Side-chain requirements of a minibinder against a DUF5615 domain-containing protein

The target was a DUF5615 domain-containing protein, modelled with this sequence: MRFLANENFPLDAVEALRENGHDVAWIRIDSPGISEPQVLSRAQAENRILLTFDKYFGELAFRSQLPATTGIILFRIKAPSGSIVAEKVVKVIALRDDWYGHFSVVEDDKVRMRNLEK

Its site comprised a strand available for backbone pairing, a neighbouring helix and nearby loops, with hydrophobic side chains lying among charged ones. The 71-residue minibinder began as: MKAKVWYSEGLEKFVLYLPYNGDPYLYMAPAKIIGKIAKDFRAEGYEIEVEGSDNERVKKLIEEMELNLNQ

Structure prediction before any mutation:
């Protein structure tokens, strides 16, 4: 799948997603320091699903009228290390193939997916 | 409607999936908790579809989950 990882997304998770055949662009490398609205704009322009731990993107997607039709996955998971975070991210993403176009929240015990189309 | 249940070795948890035409929902929890959740959904009219496994350790986990589902 095609992803855009936000600036503070874990290194181990970006690497693990790429190792599993995903096309992952990363704000930390390509466009460090850009604003959250600019991150959303890039994700949409490049047809990428945004990966983030920052819940502010939920507010942007629903309250700011910015386009977010490609989708967002918000991770709210707890882990003792970056390698365990990476393992959880890869395994949860592999559970489904329909992340595109949803605002998804991934917690340790559940996943909720909300369609962004209106 | 159907709910699907399987054990994810990568997550080391059961997954209960509610297929829905709009907003999918997944629970990820140990055998006892998923069995209880599945029992509640079956009481609401869901058919609970449990995916089996050829792995003996996973088979025992499925049996534990099903004991809770069938109580």
């Amino acid at each position: 799948m095609r992803f855009l990882a936000n600036e503070n997304f874990p290194l181990d998770a970006v690497e693990a997603l790429r190792e599993n055949g995903h096309d992952v662009a990363w704000i930390r490398i390509d466009s460090p320091g850009i604003s959250e609205p600019q991150v959303l704009s890039r994700a949409q322009a490049e047809n990428r699903i945004l990966l983030t731990f920052d819940k502010y993107f939920g507010e942007l997607a629903f309250r700011s009228q910015l386009p977010a039709t490609t989708g967002i996955i918000l991770f709210r998971i707890k882990a003792p290390s970056g390698s365990i975070v990476a393992e959880k991210v890869v395994k949860v993403i592999a559970l489904r193939d329909d992340w595109y176009g949803h605002f998804s929240v991934v917690e340790d015990d559940k996943v909720r997916m909300r369609n962004l189309e209106k | 409607m159907k709910a699907k249940v399987w054990y994810s070795e990568g997550l080391e948890k059961f997954v209960l999936y509610l297929p829905y035409n709009g907003d999918p929902y997944l629970y990820m929890a140990p055998a006892k908790i998923i069995g209880k959740i599945a029992k509640d959904f079956r009481a609401e009219g869901y058919e609970i579809e449990v995916e089996g496994s050829d792995n003996e350790r996973v088979k025992k986990l499925i049996e534990e989950m099903e004991l809770n589902l069938n109580q």

In the starting model, the binder's third strand ran alongside the target strand, with binder P24, L26 and M28 forming backbone hydrogen bonds to target M113, V111 and D109, respectively. Binder L11 rested against target K91 and L95, and binder Y17 against target R96. Each mutant was compared with the parent sequence, meaning the best design at that point. All structures and outcomes were computed, and none was tested experimentally.

1. P24K raised predicted affinity greatly. Proline had touched target R96 and M113 from the third strand. Lysine kept the packing and backbone bond with M113 and added a salt bridge to target D98 and a hydrogen bond to target H102, which apparently outweighed its proximity to the positive R96. Nearby, binder D23 and Y25 gained polar contacts with target R112, while hydrogen bonds to the target backbone at D108 and N115 were lost. The substitution was carried forward.

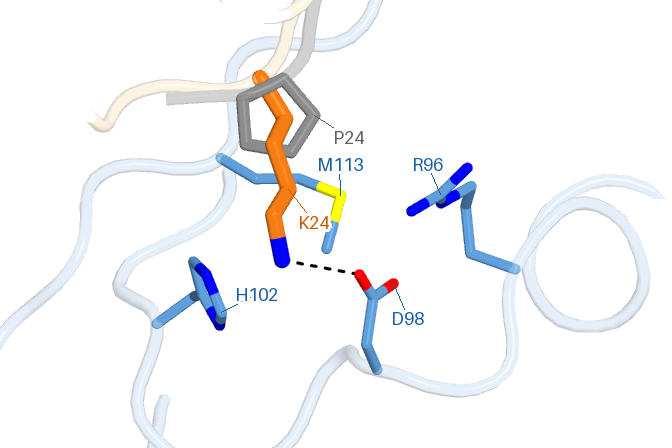
P24K beside target R96, D98, H102 and M113, with the old side chain gray, the new one orange and target residues blue. In every panel, a dashed line is a polar contact in that particular model; the text counts only contacts that most of the models share.

2. With Y17F/P19V, in the second strand, predicted binding was stronger. Phenylalanine lay against target R96 as tyrosine had, position 19 made no lasting target contact in either form, and binder L26 lost its contact with target L95. Valine generally suits a strand better than proline, but the contacts did not explain the gain, and neither substitution was tested alone. Both entered the parent sequence.

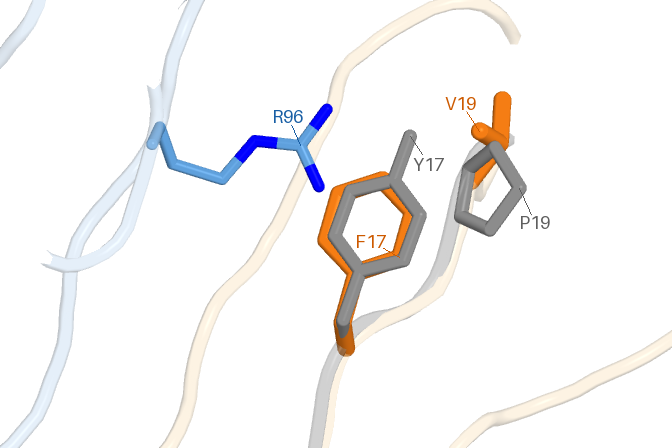
Y17F/P19V, shown with target R96.

3. L11A/K24A was far inferior by the score, and the binder could no longer be placed reliably on the target. Alanine removed both the loop leucine that had touched target K91 and L95 and the lysine that had reached target D98 and H102. Either loss could have contributed.

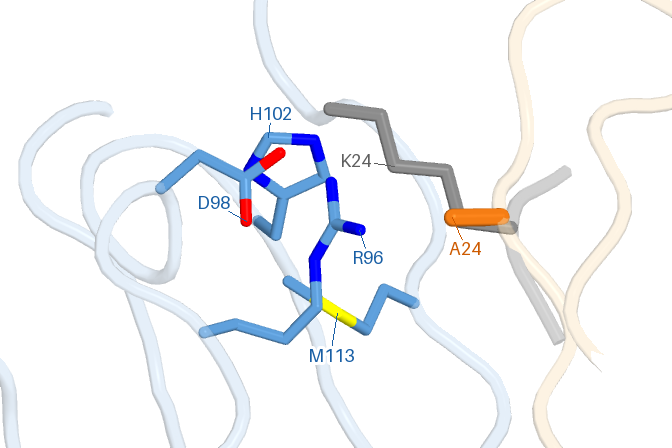
K24A superimposed on the parent pose, with target R96, D98, H102 and M113.

4. Computed binding went up with N68Y. Neither asparagine nor tyrosine engaged the target consistently from this position in the binder's second helix, so the contacts offered no explanation. The substitution was retained.

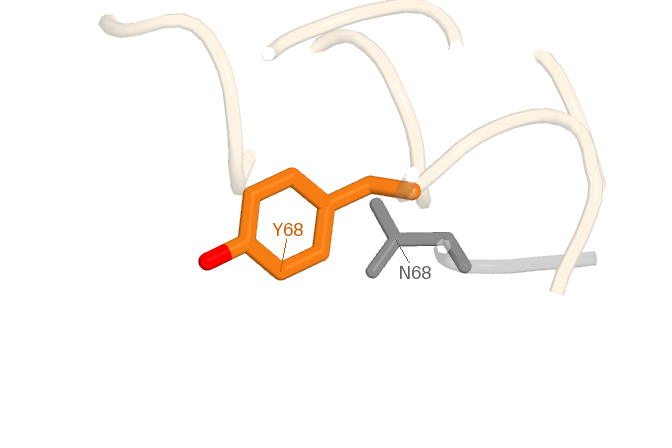
N68Y, with the previous binder superimposed on the new pose and no target residue near enough to draw.

5. Predicted affinity fell sharply for K24W/Y25I. Tryptophan kept the backbone bond and lay against target R96, D98, H102 and M113, but lacked lysine's salt bridge and side-chain hydrogen bond. Isoleucine still touched target K110 but gave up tyrosine's contacts with target R112, and the salt bridge from binder D23 moved from R112 to target R114. Added bulk seemed a poor replacement for polar pairing, although the two substitutions were not separated.

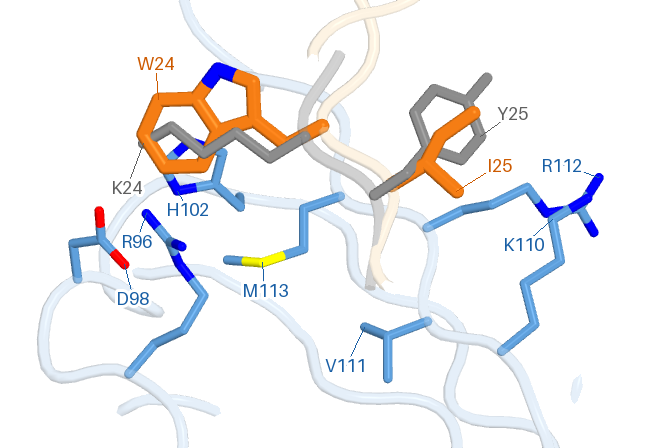
K24W/Y25I among target R96, D98, H102, K110, R112 and M113.

6. K24L made predicted binding much weaker. Leucine preserved the backbone bond and packing with target M113, and binder L26 regained target L95, but the links to target D98 and H102 disappeared. Since this single substitution also removed the like-charge approach to target R96, lysine's polar contacts were probably worth considerably more than that repulsion cost.

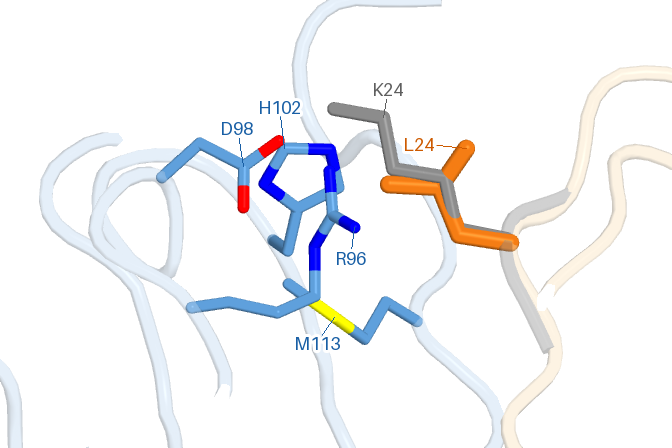
K24L with target R96, D98, H102 and M113.

7. K60R left computed binding essentially unchanged. The exchange conserved a positive charge in the second helix, where neither side chain had a persistent target partner. It was not adopted.

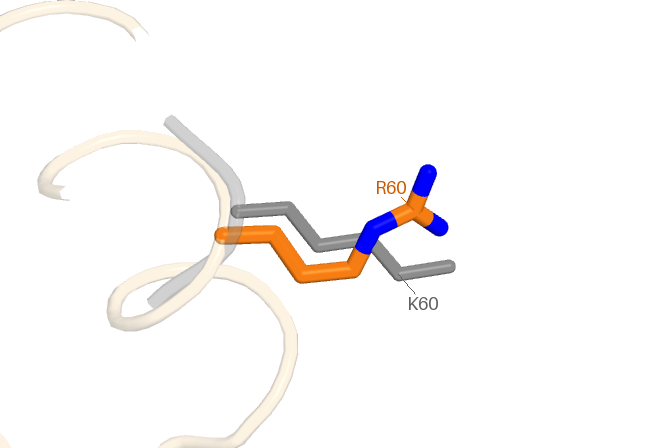
K60R, with no target residue close enough to show.

8. L26V was inferior by the score. Like leucine, valine touched target R96 and V111 and kept the backbone bond to V111, although binder M28 lost its contact with V111. The shorter side chain may have filled the space less completely, but its own contacts showed no clear cause.

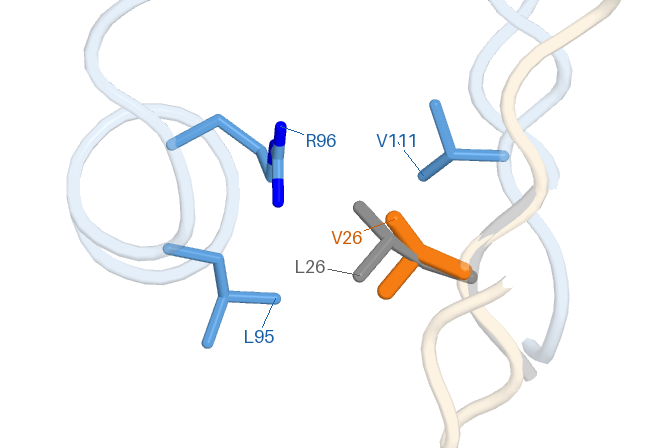
L26V beside target L95, R96 and V111.

9. For L11S/L26Y, computed binding went down steeply, and no dependable bound arrangement emerged. Serine put a small polar group where leucine had met target K91 and L95, while tyrosine put a large ring where leucine had met target R96 and V111. Lost hydrophobic contact and crowding were both plausible causes.

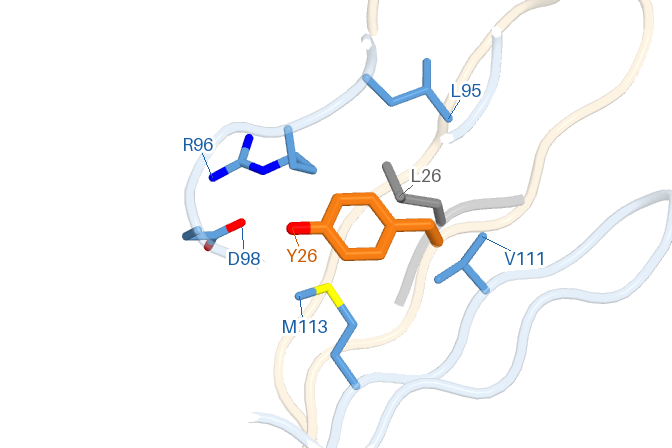
L26Y with target L95, R96, D98, V111 and M113.

10. Predicted binding was far weaker with L26E/M28F, and the position of the binder became uncertain. In the parent sequence, both residues had touched target V111, with M28 also reaching target L95, D109 and K110. A charge beside this hydrophobic patch, a rigid ring in place of flexible methionine, or both may have disrupted the strand pairing.

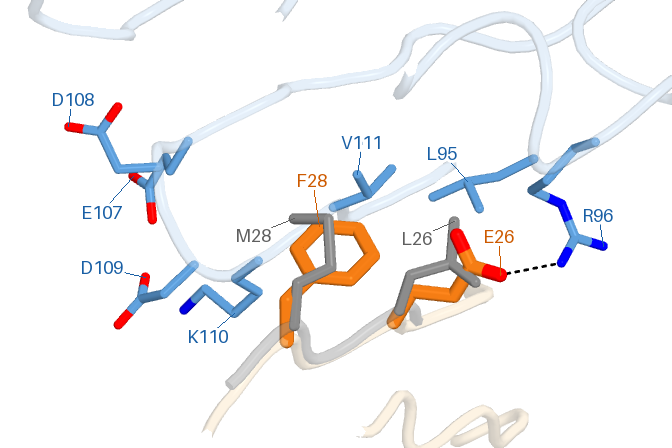
L26E/M28F near target L95, R96, D109, K110 and V111.

11. M28I scored about level with the parent sequence and was not kept. Isoleucine maintained the backbone bond and packing with target D109 but lost methionine's contacts with target L95, K110 and V111, while binder L26 picked up L95. Methionine's full reach thus appeared dispensable when another aliphatic residue took its place.

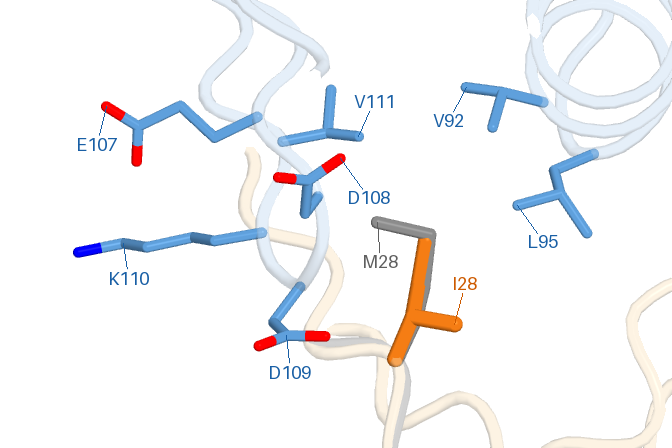
M28I with target V92, L95, D109, K110 and V111.

12. Predicted affinity held steady with G10L/Y25Q. Leucine kept glycine's backbone hydrogen bond to target K91 and added packing against it. Glutamine only grazed target K110, V111 and R112, whereas tyrosine had lain against K110 and R112 and hydrogen-bonded to the latter. Binder K13 gained a salt bridge to target D109, and binder D23 switched its bridge from target R112 to R114. Gains may have offset losses, or both substitutions may have mattered little; neither was carried forward.

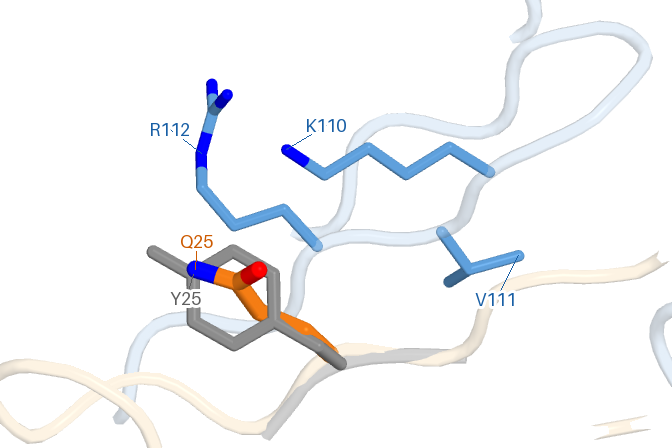
Y25Q beside target K110, V111 and R112.

13. M28S caused a large fall in predicted affinity and left no reliable model of the complex. Serine could in principle have made the same backbone bond to target D109, but offered little to replace methionine's packing around target L95 and V111. Given that isoleucine had been tolerated, the position seemed to need a hydrophobic side chain of moderate size.

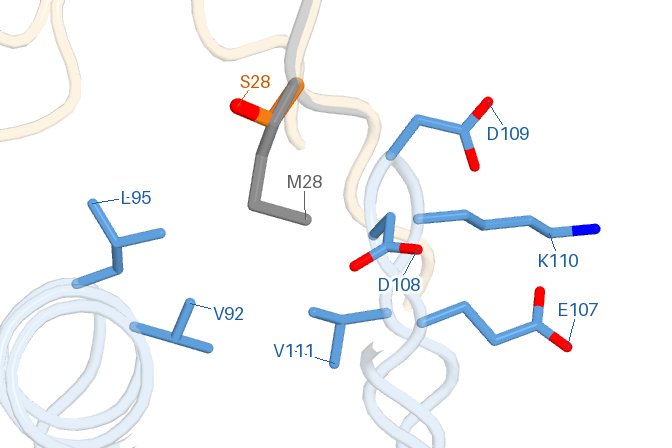
M28S superimposed on the parent pose, with target V92, L95, D109, K110 and V111.

14. L26A proved far inferior by the score. The backbone bond to target V111 survived, but side-chain packing against target R96 and V111 did not. The decline from leucine through valine to alanine suggested that strand pairing needed the support of enough nonpolar volume here.

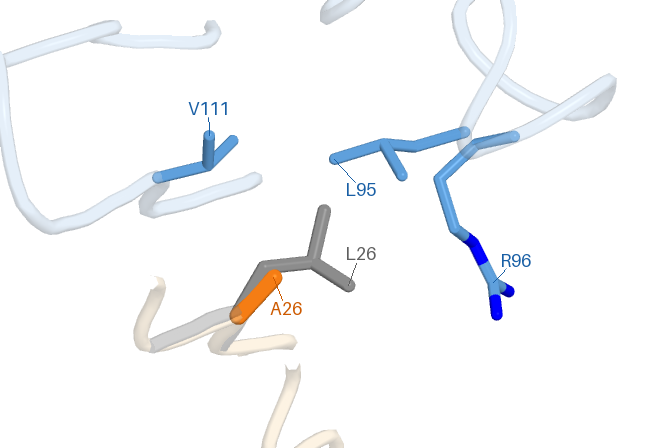
L26A with target L95, R96 and V111.

15. L11F/Y27Q sent computed binding down markedly. Phenylalanine kept leucine's contacts with target K91 and L95 and added target V92. Glutamine merely brushed target D109 and K110, where tyrosine had rested on K110, and binder M28 lost touch with target L95 and V111. The larger loop residue may have displaced its neighbours, or the tyrosine ring may have been needed; this mutant could not distinguish the two.

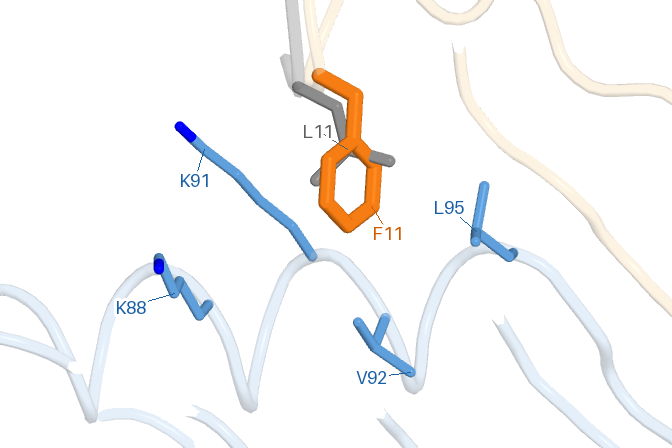
L11F beside target K88, K91, V92 and L95.

16. M1P made no appreciable difference to predicted binding. The binder's first residue had no stable target contact as either methionine or proline, and the parent sequence stood.

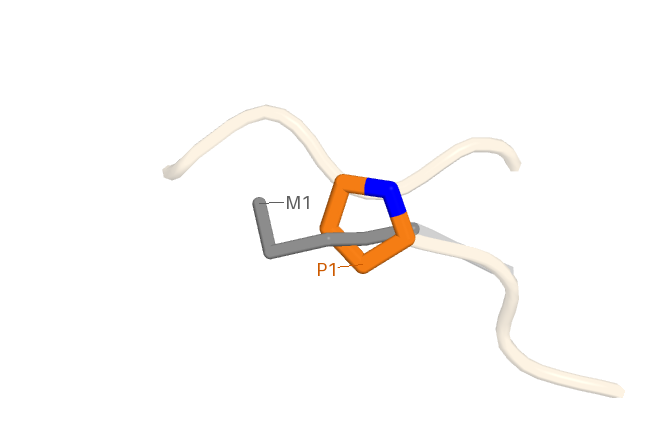
M1P, with no target residue within drawing range.

The best design overall carried Y17F/P19V/P24K/N68Y. Its interface was modelled with confidence, and its predicted binding was far stronger than that of the starting design. Its sequence was: MKAKVWYSEGLEKFVLFLVYNGDKYLYMAPAKIIGKIAKDFRAEGYEIEVEGSDNERVKKLIEEMELYLNQ

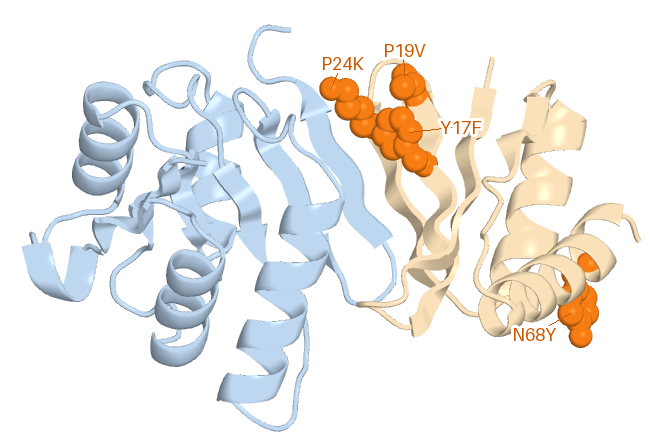
The final complex, with the target pale blue, the binder pale orange and side chains that differ from the start as orange spheres.

Taken together, the predictions favored a binder strand paired with target D109, V111 and M113 and supported by well-matched side chains. Binder position 24 did best with lysine, which reached target D98 and H102. Position 26 did best with leucine against target R96 and V111, and position 28 accepted methionine or isoleucine. Around this core, binder L11 met the target helix, F17 met target R96, and D23, Y25 and Y27 faced the basic target residues K110, R112 and R114, although their individual contributions were not isolated. Y17F/P19V and N68Y were also favored, for reasons the contacts did not reveal.

The predictions disfavored nonpolar residues at position 24, shorter side chains at 26 and serine at 28. Replacing L11 or Y27, or introducing tyrosine or glutamate at 26 or phenylalanine at 28, also warranted caution, though that evidence came only from paired substitutions.